# Mutating a minibinder against a DUF86 domain-containing protein

A tryptophan, the only one in the target's sequence, lies on a helical surface that mixes leucines and tyrosines with charged side chains. The target is a DUF86 domain-containing protein from Desulfuromonadales, possibly a single domain of it.

Target sequence: MKISDRYRSIISDVRFLHEKLAGELSEGGERICRELQKAFEVLEELEDVGEIPQMRLEYKLSPLLLKAHGHLDRARVDVEKIDSKHAERIWEVEQTIYRLLNSL

The binder is an 87-residue miniprotein that meets this surface with its second and third helices.

Starting design: DEEYDEEDDEILEELAEDPEGRELYDLFMDVVEYYARVARRASPRRRDFYRLAVRILRKRLVKLGKGEYFPVIQRRARRVIRRALRQ

The predicted pose of the binder on its target:
Amino acid sequence: MKISDRYRSIISDVRFLHEKLAGELSEGGERICRELQKAFEVLEELEDVGEIPQMRLEYKLSPLLLKAHGHLDRARVDVEKIDSKHAERIWEVEQTIYRLLNSL
Amino acid sequence: DEEYDEEDDEILEELAEDPEGRELYDLFMDVVEYYARVARRASPRRRDFYRLAVRILRKRLVKLGKGEYFPVIQRRARRVIRRALRQ
Repeated sequence: MKISDRYRSIISDVRFLHEKLAGELSEGGERICRELQKAFEVLEELEDVGEIPQMRLEYKLSPLLLKAHGHLDRARVDVEKIDSKHAERIWEVEQTIYRLLNSL
Repeated sequence: DEEYDEEDDEILEELAEDPEGRELYDLFMDVVEYYARVARRASPRRRDFYRLAVRILRKRLVKLGKGEYFPVIQRRARRVIRRALRQ
């Protein structure tokens, strides 16, 4: 699987989590949703990931993935207090980010 | 040691004169400051991620020709973490 496909998959997973939790966490979930939105926005800063030359992929992706991981982990810690199932879903995205970072 | 702090500050200011060096330093210290807030209860996986972030920083510094700054950044990071653990 191409690195660009893996990156897009991470964006898709973060967007899905944000949308799902925004619908399920009405009260007390605002900070969680804000952190998920920030993770999404950071990852979306990079336009046209599929057009980035292979030699520049690590350089372009690593800062964004590091920042997004931080936002996801902040959200996960708060979600863990409410619903461990959703915390596990966020954790899985963090692991996907970890594996991608480690492969670059 | 306050004397080491001043020397390290001057070296890090030198790194920051390069915009790419400043950006990389700011990114790493953001990661360090978050890790410091959670270090007391850090799971093995959080520690593994932190080690990966450190490895990425070193790799990028070397690519910029600035690998000599890595020990200084690492000293700053350890100090930040140690201070957080005392609180």

All structures and outcomes here come from computation, not from experiment. Each step mutates the working design, the best one so far, and is compared with it.

## Step 1: R46L and A53I

On binder helix 3, R46 forms a salt bridge with target D73 while lying near the like-charged R76, and A53 grazes target L66. The variant scores far below the working design.

No reliable pose emerges. Losing the salt bridge is a plausible cause, though the bulkier isoleucine may also contribute.

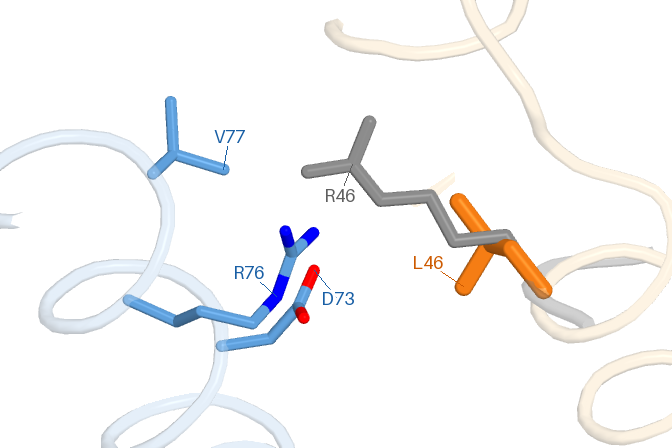
R46L beside target D73, R76 and V77, with the old side chain in gray, the new one in orange and target residues in blue. Throughout, dashed lines are the polar contacts of just the one model drawn; the text follows the consensus of the predictions, so the two can differ.

## Step 2: L27F and D48S

L27, on binder helix 2, rests against target P63, L66 and K67, while D48 on helix 3 only brushes target Y98. This pair scores far below the working design.

The binder cannot be placed with confidence. Phenylalanine may be too large for the space leucine fills, but its effect cannot be separated from that of D48S.

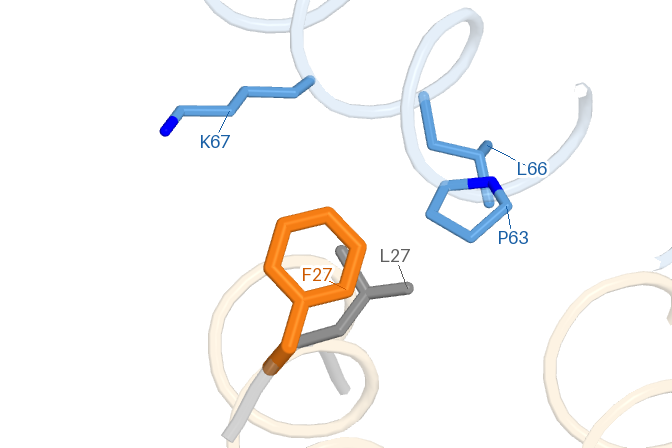
L27F with target P63, L66 and K67.

## Step 3: E20R and L52N

Binder E20, on helix 2, hydrogen-bonds to target Y59, and L52, on helix 3, lies against target Y98, L101 and N102. Together the mutations score far below the working design.

R20 finds no lasting partner, and N52 keeps only Y98. The binder shifts: its L27 and F49 leave target L66, and its R46 loses the bridge to D73. Polar asparagine probably covers this largely nonpolar patch poorly.

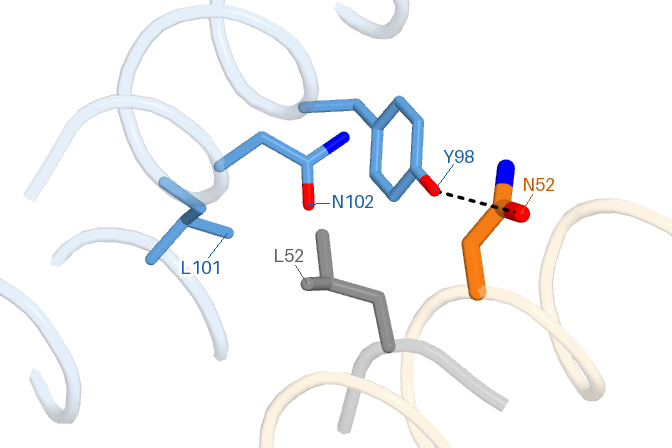
L52N with target Y98, L101 and N102.

## Step 4: E20F and R46N

These mutations replace the binder's hydrogen-bond partner for target Y59 and its salt-bridge partner for D73. The result scores far below the working design.

The pose is uncertain. As in step 1, position 46 has lost its positive charge, which suggests that the bridge matters, although neither step changes it alone.

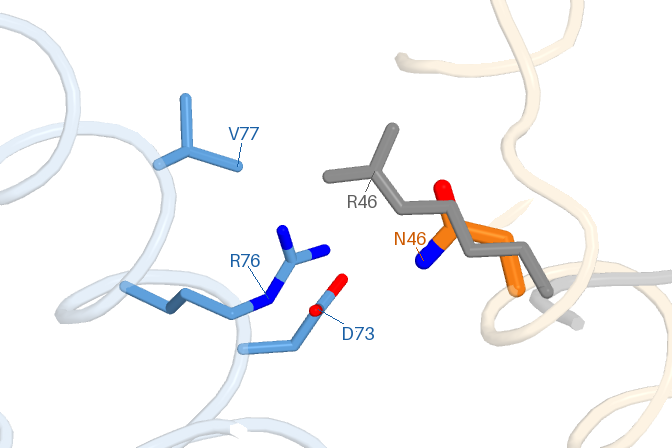
R46N, laid onto the earlier design's pose, with target D73, R76 and V77.

## Step 5: L52M and R60Q

Binder L52 covers target Y98, L101 and N102. Further along helix 3, R60 leans on target Y59 and P63 and hydrogen-bonds to the Y59 backbone. The variant scores far below the working design, which is still the starting sequence.

There is no dependable pose, so contacts cannot explain the drop or assign it to either mutation.

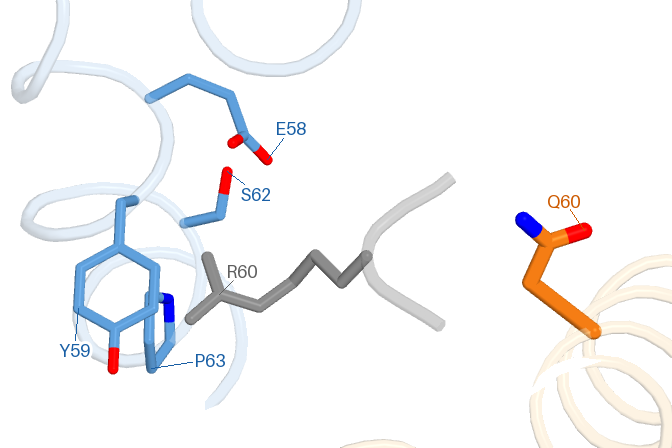
R60Q, superimposed on the earlier design's pose, with target E58, Y59, S62 and P63.

## Step 6: R45Y and R60Q

R45, on binder helix 3, touches target W91 and Q95 and hydrogen-bonds to the latter; R60 contacts target Y59 and P63. This combination scores far above the working design, and both mutations are carried forward.

Y45 lies against W91, Q95 and Y98 and hydrogen-bonds to target H69. Q60 preserves the arginine's contacts, including the backbone hydrogen bond. Binder I56 gains target S62, while L52 loses N102. An aromatic ring may suit the aromatic neighbors of position 45, but the gain belongs to the pair. Since R60Q is tolerated here, L52M becomes the likelier problem in step 5.

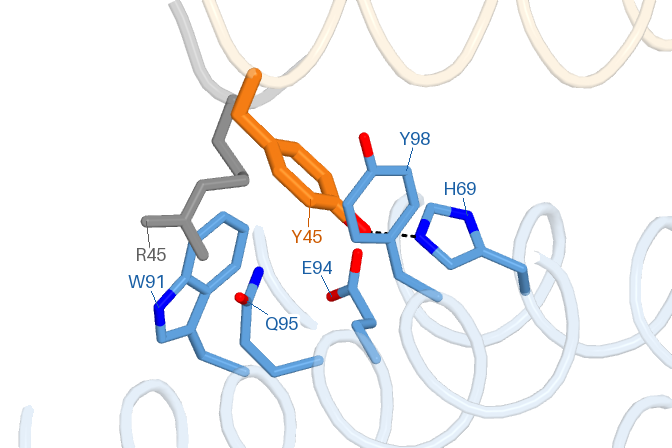
R45Y with target H69, W91, E94, Q95 and Y98.

## Step 7: E20Q and A53L

In the new working design, binder E20 only skims target Y59, and A53 sits against target L66. The mutant scores below that design.

Q20 has no stable contact. L53 still meets L66, but binder F49 no longer does, and Y45 trades its hydrogen bond to target H69 for one to Q95. The larger leucine may crowd F49, outweighing new contacts with target N102.

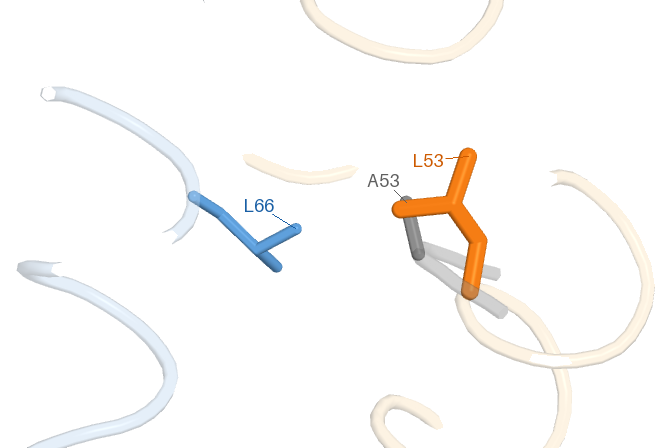
A53L with target L66.

## Step 8: E20Q and K63E

Binder E20 is at the fringe of target Y59. K63, on helix 3, touches that tyrosine and forms a salt bridge with target E58. The variant scores about level with the working design and is not kept.

Q20 still grazes Y59, and E63 stays against it without the bridge. That charge pair seems to contribute little, as is common for exposed salt bridges.

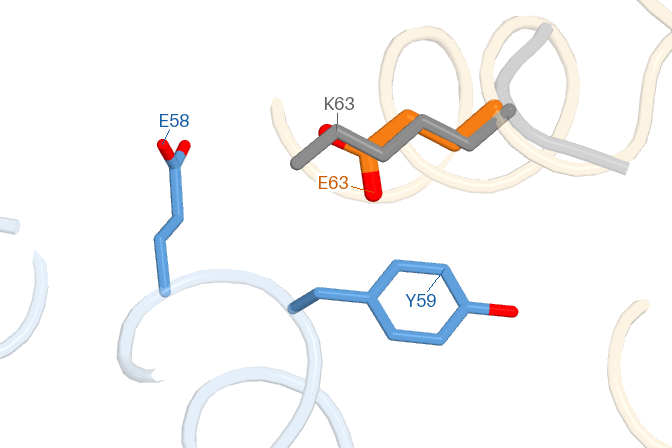
K63E with target E58 and Y59.

## Step 9: R37V and F49M

R37, on binder helix 2, lies close to the like-charged target R74. F49, on helix 3, spans target L66, H69, Y98 and L101. With both replaced, the binder scores far below the working design.

V37 makes no lasting contact, and M49 reaches only H69 and Y98, although binder Y35 now also engages H69. Losing the ring's coverage of the target leucines probably costs more than any relief of repulsion returns.

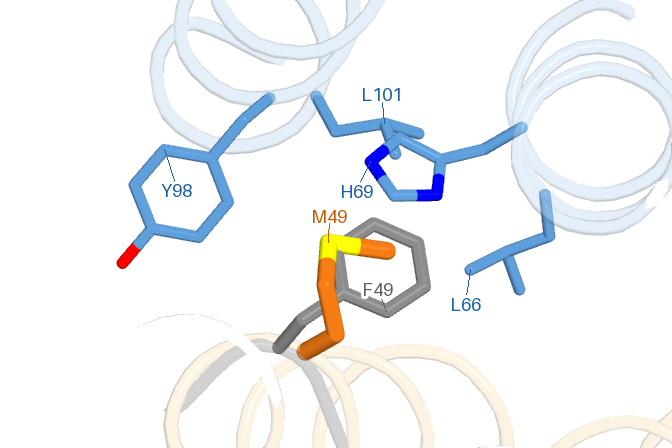
F49M with target L66, H69, Y98 and L101.

## Step 10: Y45T and R46F

Binder Y45 contacts target H69, W91, Q95 and Y98, and its neighbor R46 pairs with target D73. The double mutant scores far below the working design.

Neither new side chain holds on to the target, and binder F49 loses L101. Threonine is probably too short to reach W91, and phenylalanine offers D73 no opposite charge.

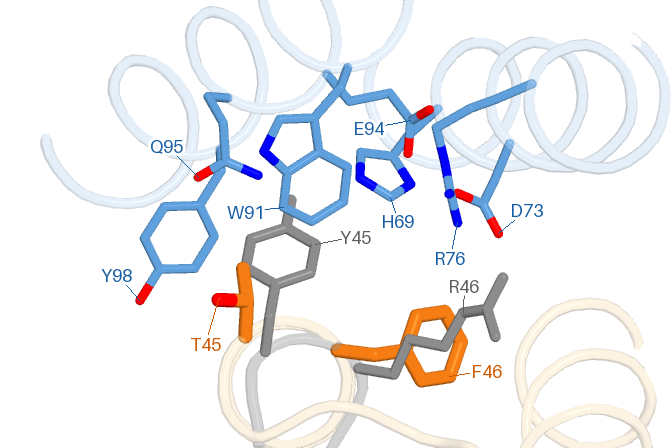
Y45T and R46F with target H69, D73, R76, W91, E94, Q95 and Y98.

## Step 11: E20F and Q60L

Binder E20 hardly reaches target Y59, whereas Q60 hydrogen-bonds to its backbone and lies against both Y59 and P63. This version scores below the working design.

F20 gains no steady partner. L60 retains the packing, but its side chain cannot donate a hydrogen bond, and binder I56 loses target S62. The missing bond, which both arginine and glutamine supply, is a likely cost, though E20F may share the blame.

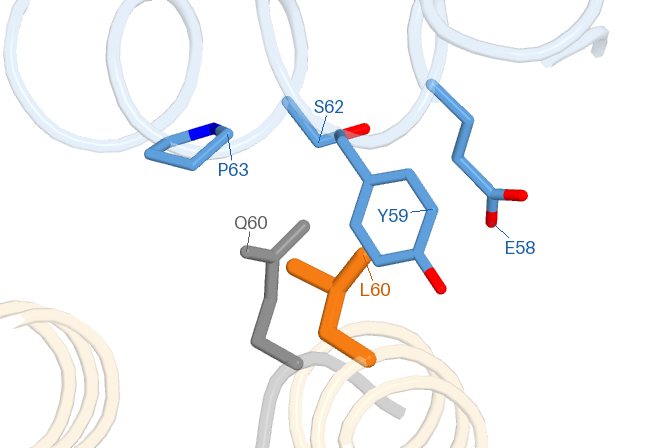
Q60L with target E58, Y59, S62 and P63.

## Step 12: E20A and Y45G

These mutations trim binder E20, at the edge of target Y59, and remove the Y45 ring from target H69, W91, Q95 and Y98. They score far below the working design.

No trustworthy pose is found. Glycine has no side chain to offer and tends to destabilize helices, making Y45G the more plausible cause.

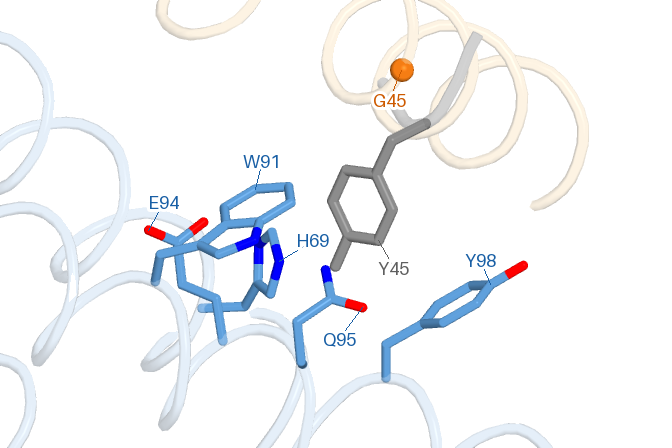
Y45G, placed on the earlier design's pose, with target H69, W91, E94, Q95 and Y98.

## Step 13: Y34R and Y45H

Y34, on binder helix 2, rests on target D73 and R74 and hydrogen-bonds to D73. Binder Y45 sits among target H69, W91, Q95 and Y98. The variant scores about the same as the working design, which stays in place.

R34 forms a salt bridge with D73 but approaches the positive R74, so attraction and repulsion may cancel. H45 keeps W91 and Y98, hinting that the hydrogen bond to H69 is dispensable.

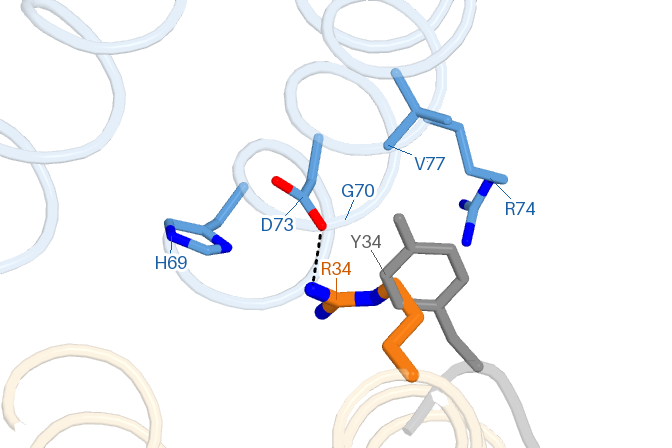
Y34R with target H69, G70, D73, R74 and V77.

## Step 14: Y34D and Y45R

Binder Y34, against target D73 and R74, becomes acidic. Y45, against target H69, W91, Q95 and Y98, reverts to arginine. The pair scores above the working design, and both mutations are carried forward.

D34 forms a salt bridge with R74. R45 touches only W91, which binder R46 now also reaches, and L52 regains target N102. The new charge pair is an appealing explanation, especially with binder R37 also near R74, but neither mutation is tested alone.

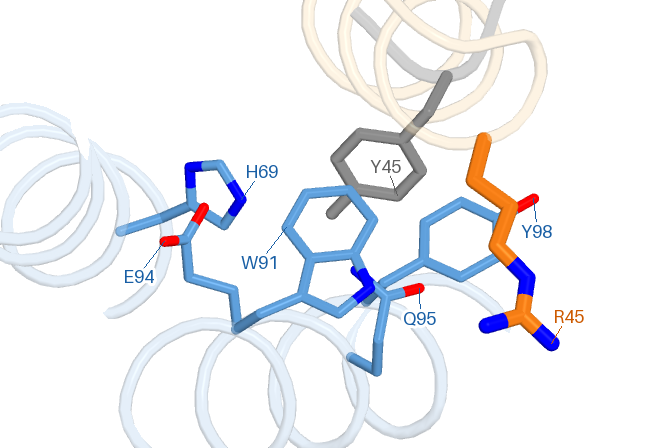
Y45R with target H69, W91, E94, Q95 and Y98.

## Step 15: R37E and L52I

Binder R37 remains near target R74, and L52 covers target Y98, L101 and N102. Changing them gives a design that scores below the working design.

E37 forms no steady contact despite its complementary charge, and I52 retains only Y98. Binder R45 gains hydrogen bonds, but E23 loses a salt bridge with target K67 and R46 leaves W91. Isoleucine branches nearer the backbone than leucine and probably fits this patch less well.

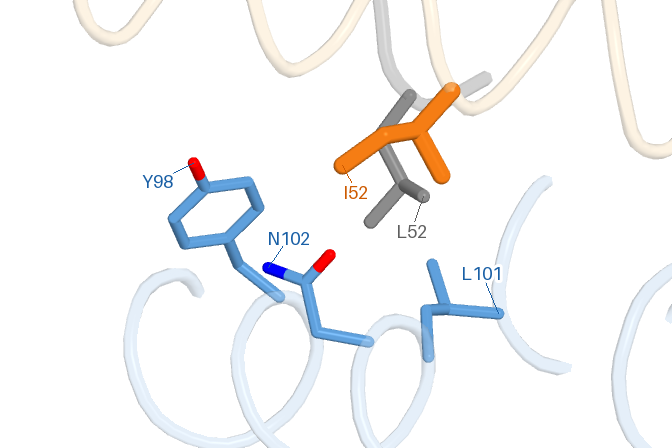
L52I with target Y98, L101 and N102.

## Step 16: D34T and L52V

Binder D34 pairs with target R74, while L52 lies across target Y98, L101 and N102. The variant scores below the working design.

T34 merely brushes target D73 and R74, and V52 scarcely reaches the leucine's partners. Binder D30 picks up a bridge to R74, and D48 a hydrogen bond to Y98. These apparently fail to offset the lost charge at 34, the shorter side chain at 52, or both.

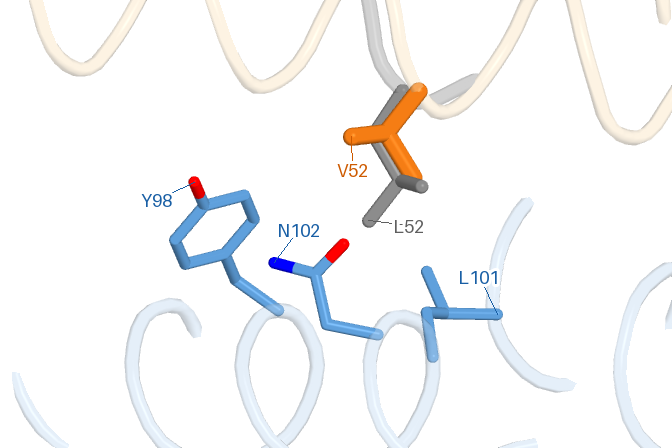
L52V with target Y98, L101 and N102.

## What this target wants from a binder

The best design is the one from step 14. It scores far above the start and has a confidently predicted interface. Because position 45 returns to arginine, its only net mutations are Y34D and R60Q.

Final design: DEEYDEEDDEILEELAEDPEGRELYDLFMDVVEDYARVARRASPRRRDFYRLAVRILRKQLVKLGKGEYFPVIQRRARRVIRRALRQ

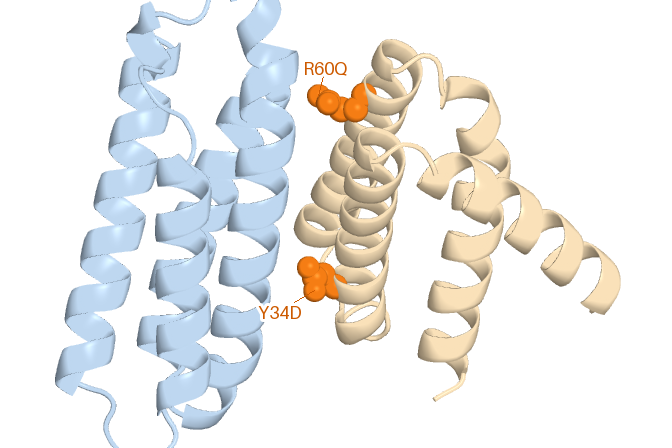
The whole final complex, with the target in pale blue, the binder in pale orange and the side chains changed by Y34D and R60Q as orange spheres.

The predictions favor a nonpolar center in which binder L27, F49, L52, I56 and L57 cover target P63, L66, Y98 and L101. Shape appears to matter: variants with asparagine, methionine, isoleucine or valine at 52 all score lower, as do those with methionine at 49 or larger residues at 27 or 53.

Around that center, they favor binder arginine at 46 for target D73, aspartate at 34 for R74, and a hydrogen-bond donor such as glutamine at 60 for the Y59 backbone. Binder position 45 accepts arginine, tyrosine or histidine, all of which reach target W91, while variants with threonine or glycine fare poorly. Binder E23 and K59 add salt bridges to target K67 and E58. No variant altered at 20, 37 or 63 brings a gain.

Because mutations come in pairs, these preferences are inferences. For predicted binding, the changes to avoid are reshaping the nonpolar center, removing the charge at 46, shortening 45 until it misses W91, and giving up the hydrogen bond at 60.